# Tuning a minibinder against the anti-sigma F factor antagonist

The target is the anti-sigma F factor antagonist of Bacillus subtilis, a regulator of sporulation. Its binding site is mostly helical, with a hydrophobic surface of leucine, methionine and isoleucine bordered by charged side chains.

Target sequence: SLGIDMNVKESVLCIRLTGELDHHTAETLKQKVTQSLEKDDIRHIVLNLEDLSFMDSSGLGVILGRYKQIKQIGGEMVVCAISPAVKRLFDMSGLFKIIRFEQSEQQALLTLGVAS

The starting design is a 77-residue minibinder with three helices: SLENRRAVKRLGKQLKKLKKLLRQYKKAGGKSPTLAAKIATISKKIQSNFFGIFMRDNGEDAPDFQAALDLFDKYIQ

The two are predicted to dock like this:
């Protein structure tokens, strides 16, 4: 199962995931983020993976799709708090070369110019 | 596209080779500069190939991109 918590702060969509991001849960995340991008004035995305216990390649697909969406409107995507298990998939796929990484959500927001 | 179909086949071979090199590297105690260099080279090729497939198909739902994702699950997970 996947828990998705979303909040908008100063045009940044802050997403916190809990549980598992896999073939069973990826479409739900895609739909919720796409709906938020259509409804709200969103410029940037911060994706917080601190409490994500598992991710397979379906997670790569959803993340890359959302990255492409945000880049098309001139924004940035920042991922933060990646566990060692998730890091391996990011390393092997090369995601760190195109998506910004920070150690915490607070640092991710600061790099996007969001006052806390 | 035909380009992405060929790229997916190439990705499968690259991931299979990477898995073999990682086994050899572990067997050598993680201390072979030659194997480390080969792993770095193939990893860069995998990454470039994978992103090429994604960008050419222009979407996460494209069949060839989904096939590439399945290959990662097969060889990395």
């Amino acid at each position: 199962s996947l828990g998705i918590d979303m909040n908008v702060k100063e045009s940044v969509l802050c997403i916190r995931l809990t549980g598992e991001l896999d073939h069973h849960t990826a479409e739900t995340l895609k739909q919720k983020v796409t709906q938020s991008l259509e409804k709200d004035d969103i410029r940037h995305i911060v994706l917080n993976l601190e409490d994500l216990s598992f991710m397979d390649s379906s997670g790569l697909g959803v993340i890359l799709g959302r990255y492409k969406q945000i880049k098309q409107i001139g924004g940035e995507m920042v991922v933060c708090a990646i566990s060692p298990a998730v890091k391996r998939l990011f390393d092997m796929s090369g995601l760190f070369k195109i998506i910004r990484f920070e150690q915490s959500e607070q640092q991710a927001l600061l790099t996007l110019g969001v006052a806390s | 596209s035909l380009e992405n179909r060929r790229a997916v086949k190439r990705l499968g071979k690259q991931l299979k080779k990477l898995k073999k090199l990682l086994r050899q590297y572990k067997k050598a105690g993680g201390k072979s500069p030659t194997l480390a260099a080969k792993i770095a080279t193939i990893s860069k090729k995998i990454q470039s190939n994978f992103f090429g497939i994604f960008m050419r198909d222009n979407g996460e739902d494209a069949p060839d991109f989904q096939a590439a994702l399945d290959l990662f699950d097969k060889y990395i997970q």

Binder residues Phe50, Phe51, Phe54 and Phe65 gather around target Leu64, while binder Leu18, Phe72 and Ile76 meet target Met92. All mutations below are in the binder, and each mutant is built from, and compared with, the best design so far. Structures and binding effects alike are computed, not measured.

## 1. F51L

The predicted effect of F51L is to strengthen binding. On binder helix 2, Phe51 lies against target Leu64 and Ile98. Leucine keeps Ile98 and trades Leu64 for target Gly94, while binder Gln47 gains packing against target Lys97. The smaller hydrophobic side chain may let the helix settle more comfortably here. F51L is carried forward.

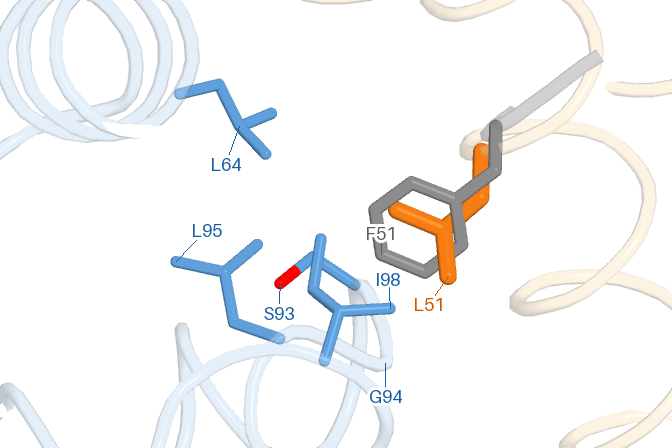
F51L near target Leu64, Gly94 and Ile98, with the old side chain in gray, the new one in orange and target residues in blue. In every panel, a dashed line is a polar contact in that particular model; the text counts only contacts that most of the models share.

## 2. D57S + E60D + L69Q

With D57S + E60D + L69Q, the binder is expected to bind less strongly. In the binder's loop, Ser57 gains a backbone hydrogen bond to target Lys68, and Asp60 keeps the salt bridges to target Lys30 and Arg66. On binder helix 3, Gln69 retains target Ser57 but loses leucine's contact with target Gly61. Making position 69 polar may be costly, although the mutations are not separated. The mutant is discarded.

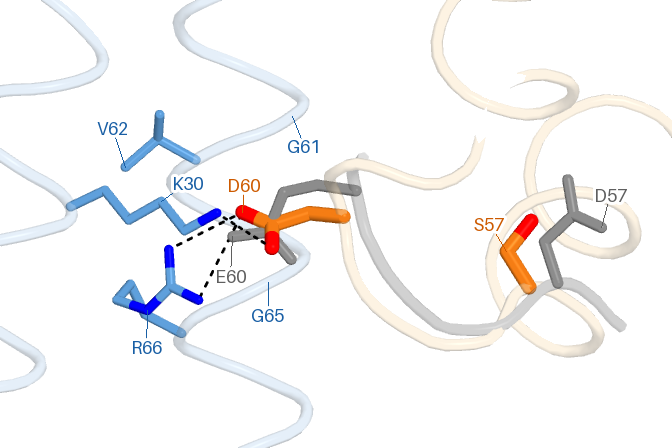
E60D and D57S, with target Lys30, Gly65 and Arg66.

## 3. G59N + F72L + I76L

All told, the G59N + F72L + I76L mutant is predicted to bind about as well as the best design so far. Binder Leu72 keeps target Met92 but loses Ser93, and binder Leu76 covers target Leu89 and Met92 as isoleucine does. Binder Asn59 makes no lasting contact. This patch seems to accept more than one hydrophobic shape. None of the mutations is kept.

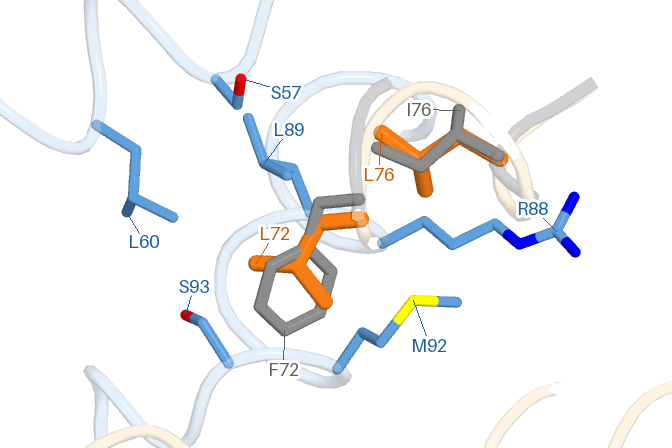
F72L and I76L, with target Leu89, Met92 and Ser93.

## 4. R6K + Q24I + M55E

For R6K + Q24I + M55E, binding is expected to hold. Binder positions 6 and 24, on helix 1, have no stable contact before or after, and Glu55 gives up only methionine's faint touch on target Tyr67 and Ile98. Such peripheral positions probably have little to lose. The design stays as it is.

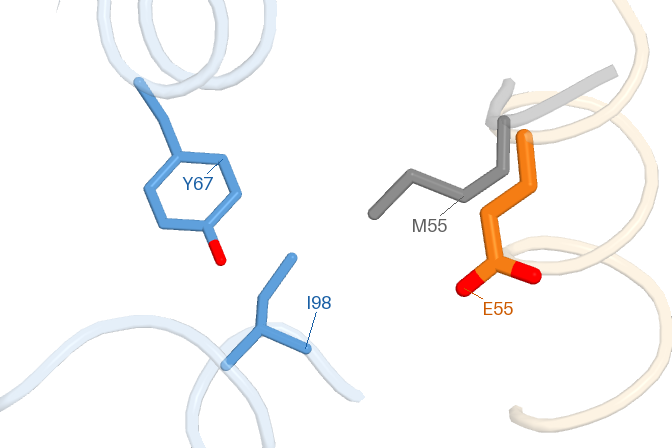
M55E, with target Tyr67 and Ile98.

## 5. L22E + Y75A + I76L

What L22E + Y75A + I76L does to predicted binding is strengthen it. Binder Leu22 has no regular partner, whereas Glu22 forms a salt bridge with target Arg88. Binder Ala75 grazes target Met92, and binder Leu76 keeps target Leu89 but loses Met92. The new charge pair is a plausible contributor, but no single mutation can be credited. All three are carried forward.

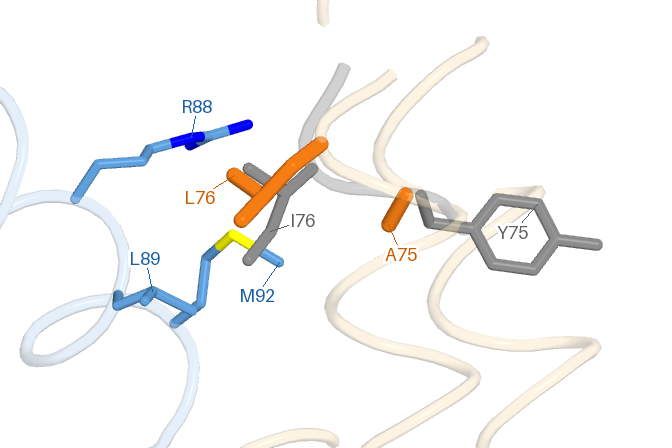
I76L and Y75A, with target Arg88, Leu89 and Met92.

## 6. Q47W

If the binder receives Q47W, it is predicted to bind far less strongly. On binder helix 2, Gln47 hydrogen bonds to target Lys97 and the backbone of target Asp91. Tryptophan replaces these bonds with one to the backbone of target Gly94, and binder Leu51 loses target Gly94 and Lys97. The bulky ring probably disturbs its neighbor while failing to replace an amide that both donates and accepts hydrogen bonds. Gln47 stays.

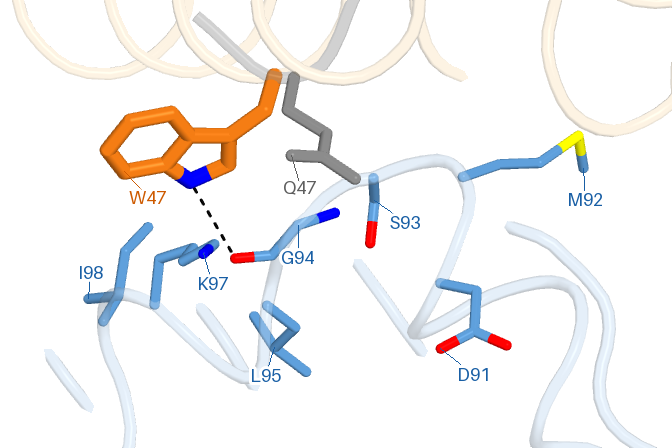
Q47W, with target Asp91, Gly94 and Lys97.

## 7. E60I

Overall, the E60I mutant is computed to bind far more weakly. In the binder's loop, Glu60 forms salt bridges with target Lys30 and Arg66, which isoleucine cannot do. A hydrophobic side chain may suit this charged edge poorly, but the mutant cannot be placed reliably on the target, so the cause is uncertain. It is discarded.

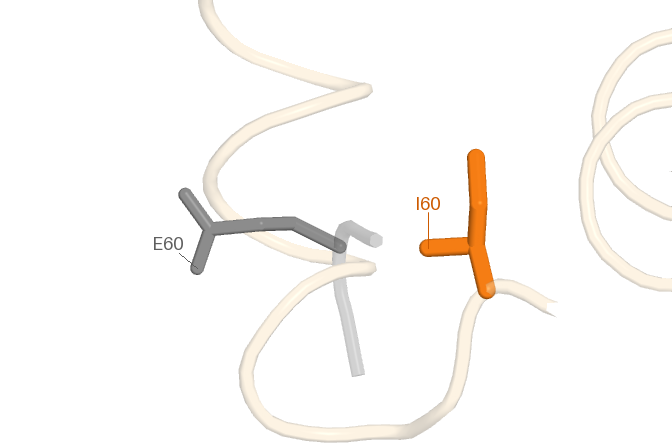
E60I, with the old binder laid onto the new pose and no target residue close enough to draw.

## 8. M55E + L69T + F72L

For M55E + L69T + F72L, the model expects little change in binding. Binder Thr69 keeps the backbone hydrogen bond and packing with target Ser57, though it loses target Leu60. Binder Leu72 matches phenylalanine's contacts with target Leu89, Met92 and Ser93, and binder Glu55 sheds only marginal contacts. Most packing survives, which may explain the tolerance. The mutations are not adopted.

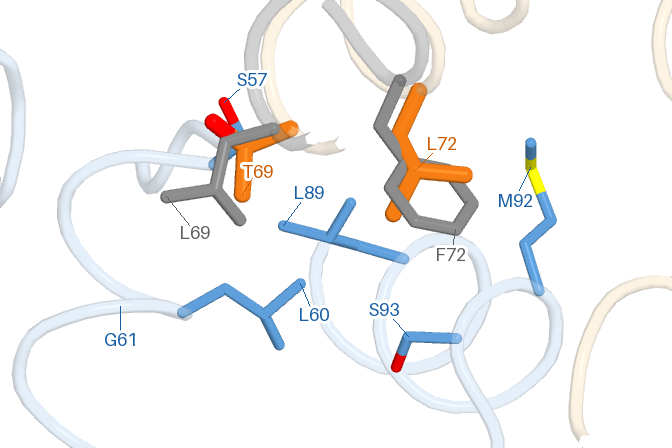
F72L and L69T, with target Ser57, Leu60, Leu89 and Met92.

## 9. Q47I + F54Y + D73N

The computed effect of Q47I + F54Y + D73N is to weaken binding greatly. In the binder, Ile47 lacks the amide that bonds to target Asp91 and Lys97, Tyr54 adds a hydroxyl to the ring that meets target Leu64 and Lys68, and Asn73 neutralizes a partner of target Ser57. No trustworthy arrangement of the complex emerges, so the new contacts are unknown and the blame cannot be divided. The mutant is dropped.

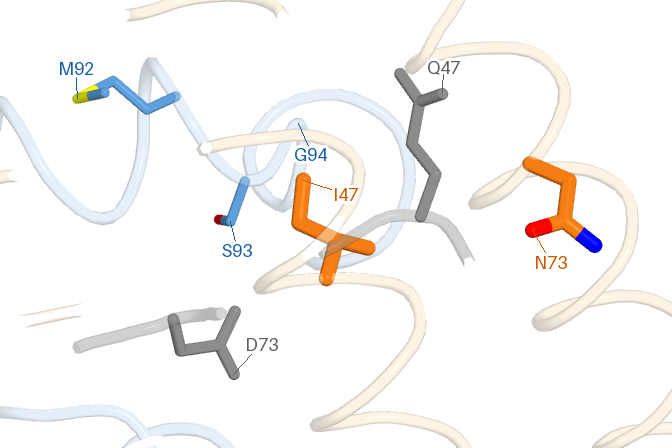
Q47I and D73N, with the old binder laid onto the new pose and target Met92, Ser93 and Gly94 drawn.

## 10. N58D

With N58D, the binder is expected to bind about as strongly as before. This binder loop position only brushes target Lys68, whether as asparagine or aspartate. An opposite charge apparently adds little when the contact is so slight. Asn58 stays.

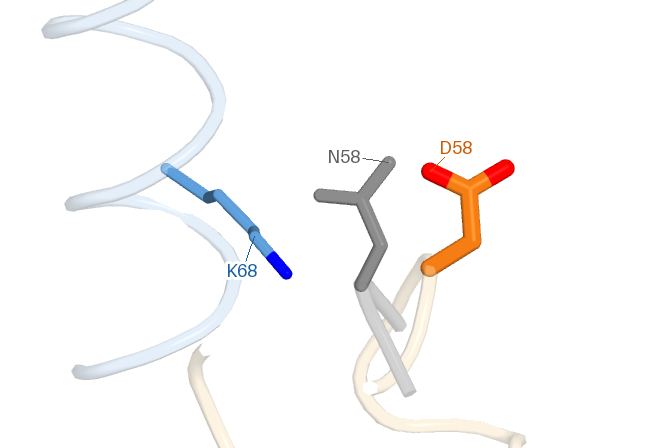
N58D, with target Lys68.

## 11. K44D

On balance, the K44D mutant is predicted to bind much the same. On binder helix 2, Lys44 scarcely reaches target Lys97, while Asp44 forms a salt bridge with it. Meanwhile, binder Leu51 loses its packing on that lysine. Surface salt bridges compete with water, which may limit the gain. K44D is not kept.

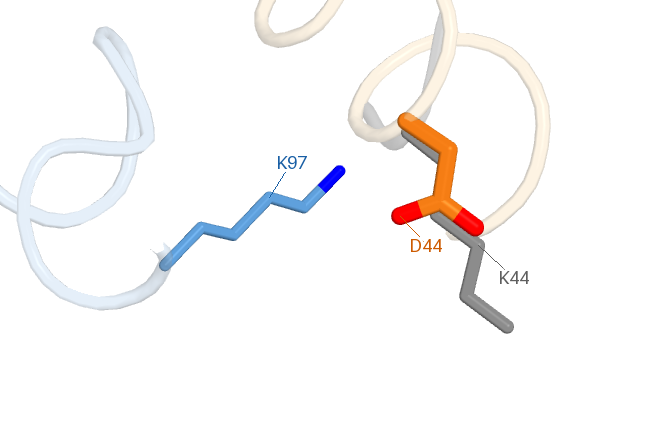
K44D, with target Lys97.

## 12. L76I

For L76I, predicted binding holds. Restoring isoleucine at the end of binder helix 3 keeps target Leu89 and regains target Met92. The isomers appear interchangeable, suggesting that the gain in mutant 5 owes more to L22E, Y75A or both. Leu76 stays.

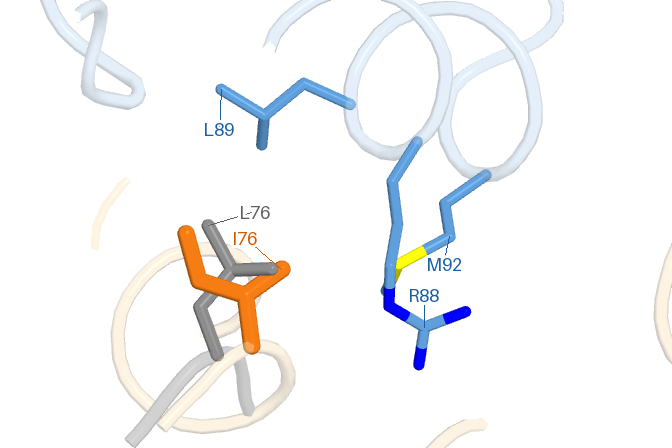
L76I, with target Arg88, Leu89 and Met92.

## 13. E22Q + E60T + F72L

E22Q + E60T + F72L leaves predicted binding about as it is. Binder Gln22 loses the salt bridge to target Arg88, and binder Thr60 exchanges the bridges to target Lys30 and Arg66 for contact with target Gly61. Binder Leu72 retains only target Met92.

New contacts from binder Leu15 to target Met92, and from binder Phe54 to target Tyr67 and Lys68, may compensate. The salt bridges seem dispensable in this combination, so lost charge alone is unlikely to explain E60I. The mutant is not adopted.

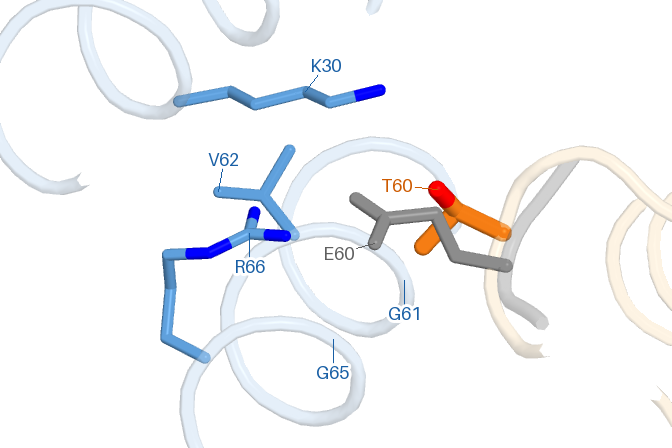
E60T, with target Lys30, Gly61 and Arg66.

## 14. F72Y

If the binder carries F72Y, it is predicted to bind less strongly. Tyrosine keeps phenylalanine's contacts with target Leu89, Met92 and Ser93 and adds a hydrogen bond to the Met92 backbone, while binder Leu51 loses target Lys97. Placing a hydroxyl in this largely hydrophobic patch may cost more than the new bond returns. F72Y is discarded.

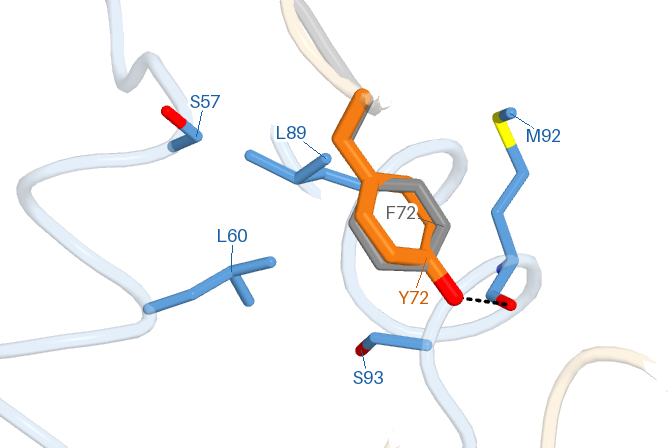
F72Y, with target Leu89, Met92 and Ser93.

## 15. L51S + M55E + E60G

All told, the L51S + M55E + E60G mutant is computed to bind slightly more weakly. Binder Ser51 loses leucine's packing on target Gly94, Lys97 and Ile98, binder Gly60 loses the salt bridges to target Lys30 and Arg66, and binder Glu55 only skims target Lys68. The penalty is small for such losses, perhaps because binder Leu18 and Phe54 gain contacts. The mutations are dropped.

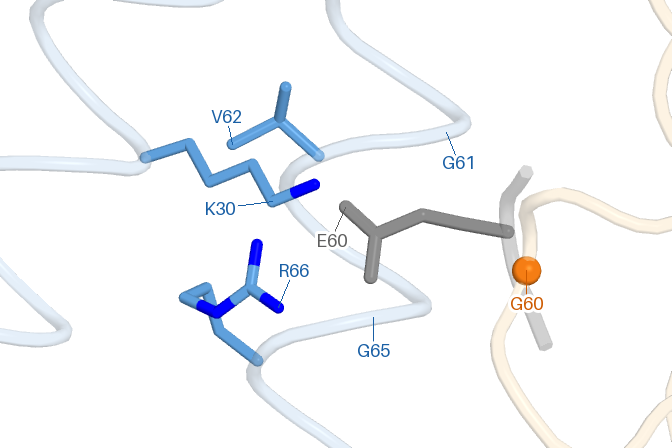
E60G, with target Lys30, Gly61 and Arg66.

## 16. G52A

For G52A, the model expects binding to stay level. Neither residue at this position on binder helix 2 engages the target steadily. Alanine generally favors a helix more than glycine does, but no clear benefit appears here. Gly52 stays.

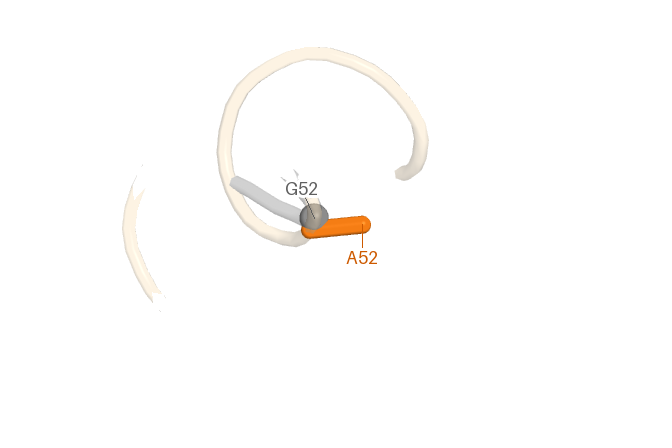
G52A, with no target residue close enough to draw.

## 17. F54M + F65I + L76F

The predicted effect of F54M + F65I + L76F is to weaken binding sharply. Binder Met54 still meets target Leu64, but binder Ile65 loses phenylalanine's hold on target Gly61 and Leu64, and binder Phe50 also loses Leu64. Binder Phe76 extends beyond target Leu89 to Arg88 and Met92, while the bridge from binder Glu22 to Arg88 disappears. Thinner aromatic cover over Leu64 is a plausible cause, though no mutation is isolated. The mutant is discarded.

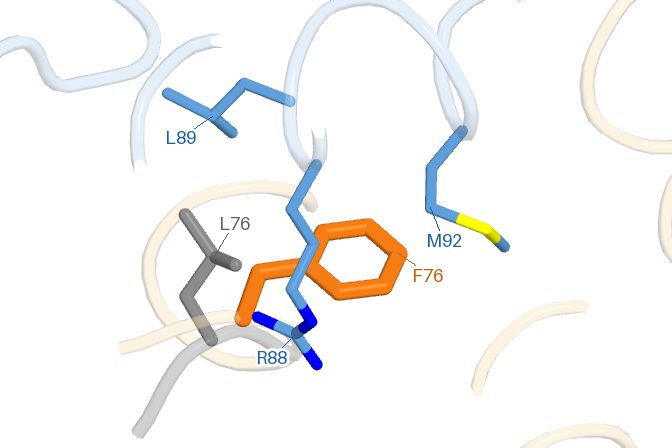
L76F, with target Arg88, Leu89 and Met92.

## 18. K17D + N58D + E60D

With K17D + N58D + E60D, the binder is expected to bind about equally well. Binder Asp17 and Asp58 have no lasting contacts, and binder Asp60 preserves the salt bridges to target Lys30 and Arg66. The shorter acid appears adequate, which points toward D57S or L69Q as the liability in mutant 2. The best design so far is unchanged.

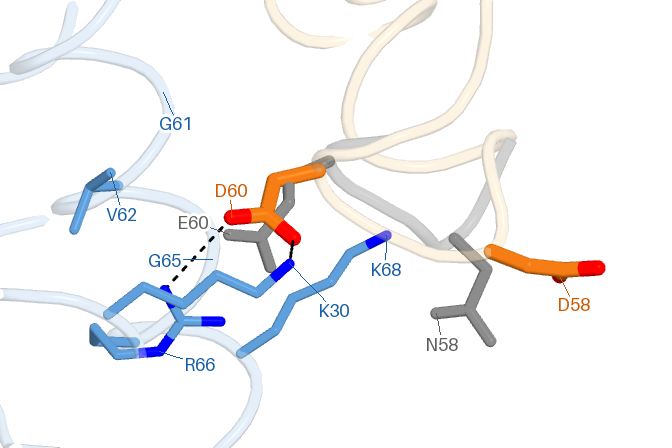
E60D and N58D, with target Lys30, Arg66 and Lys68.

## 19. K44N + S48N + F72L

Overall, the K44N + S48N + F72L mutant is predicted to bind slightly more strongly. On binder helix 2, Lys44 and Ser48 make little or no contact, whereas Asn44 and Asn48 each hydrogen bond to target Lys97. Binder Leu72 keeps target Leu89, Met92 and Ser93. Since earlier mutants containing F72L change little, the amides are plausible contributors, although neither is tested alone. All three mutations are carried forward.

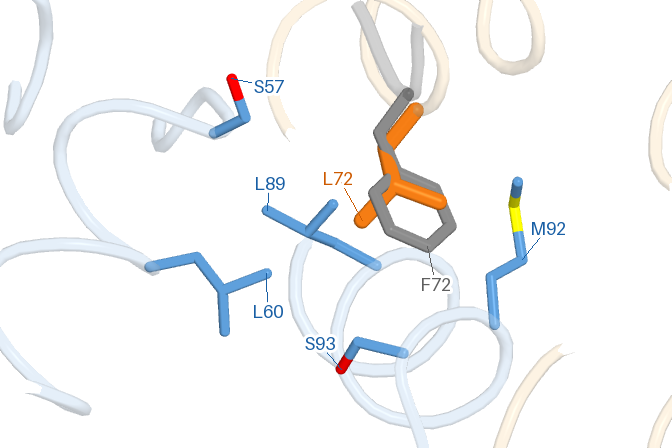
F72L, with target Leu89, Met92 and Ser93.

## The final design and the target's preferences

Mutant 19 is the best design overall, with predicted binding far better than that of the start. It carries L22E + K44N + S48N + F51L + F72L + Y75A + I76L.

Final sequence: SLENRRAVKRLGKQLKKLKKLERQYKKAGGKSPTLAAKIATISNKIQNNFLGIFMRDNGEDAPDFQAALDLLDKALQ

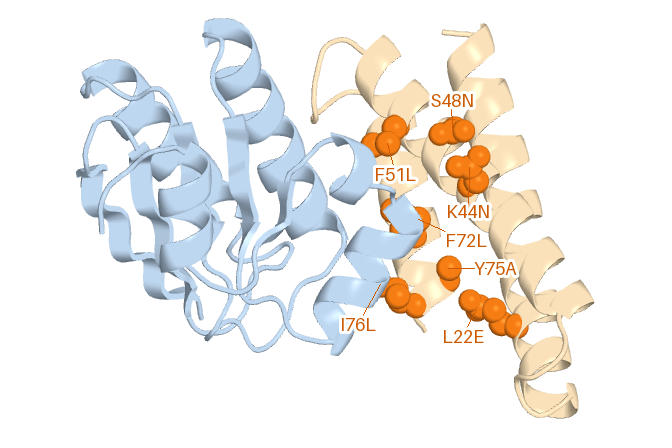
The final complex, with the target in pale blue, the binder in pale orange and side chains that differ from the start as orange spheres.

The predictions favor a hydrophobic center. Binder Phe50, Phe54 and Phe65 cover target Leu64, while leucine suits binder position 51 better than phenylalanine, beside target Gly94 and Ile98. The target's Leu89 and Met92 patch accepts phenylalanine or leucine at binder position 72, and leucine or isoleucine at 76. Binder Leu69 and Asp73 hold target Ser57.

Around this center, the favored design is polar. Binder Gln47 bonds to target Asp91 and Lys97, and the amides at binder positions 44 and 48 join it at that lysine. Binder acids at 22, 60 and 61 face the target's basic rim of Arg88, Lys30 and Arg66, although not every salt bridge appears necessary.

The predictions argue against tryptophan at binder position 47, isoleucine at 60 and tyrosine at 72. With less certainty, because the evidence comes from combined mutations, they also discourage isoleucine at 47, serine at 51, glutamine at 69 and removing the aromatic rings over target Leu64.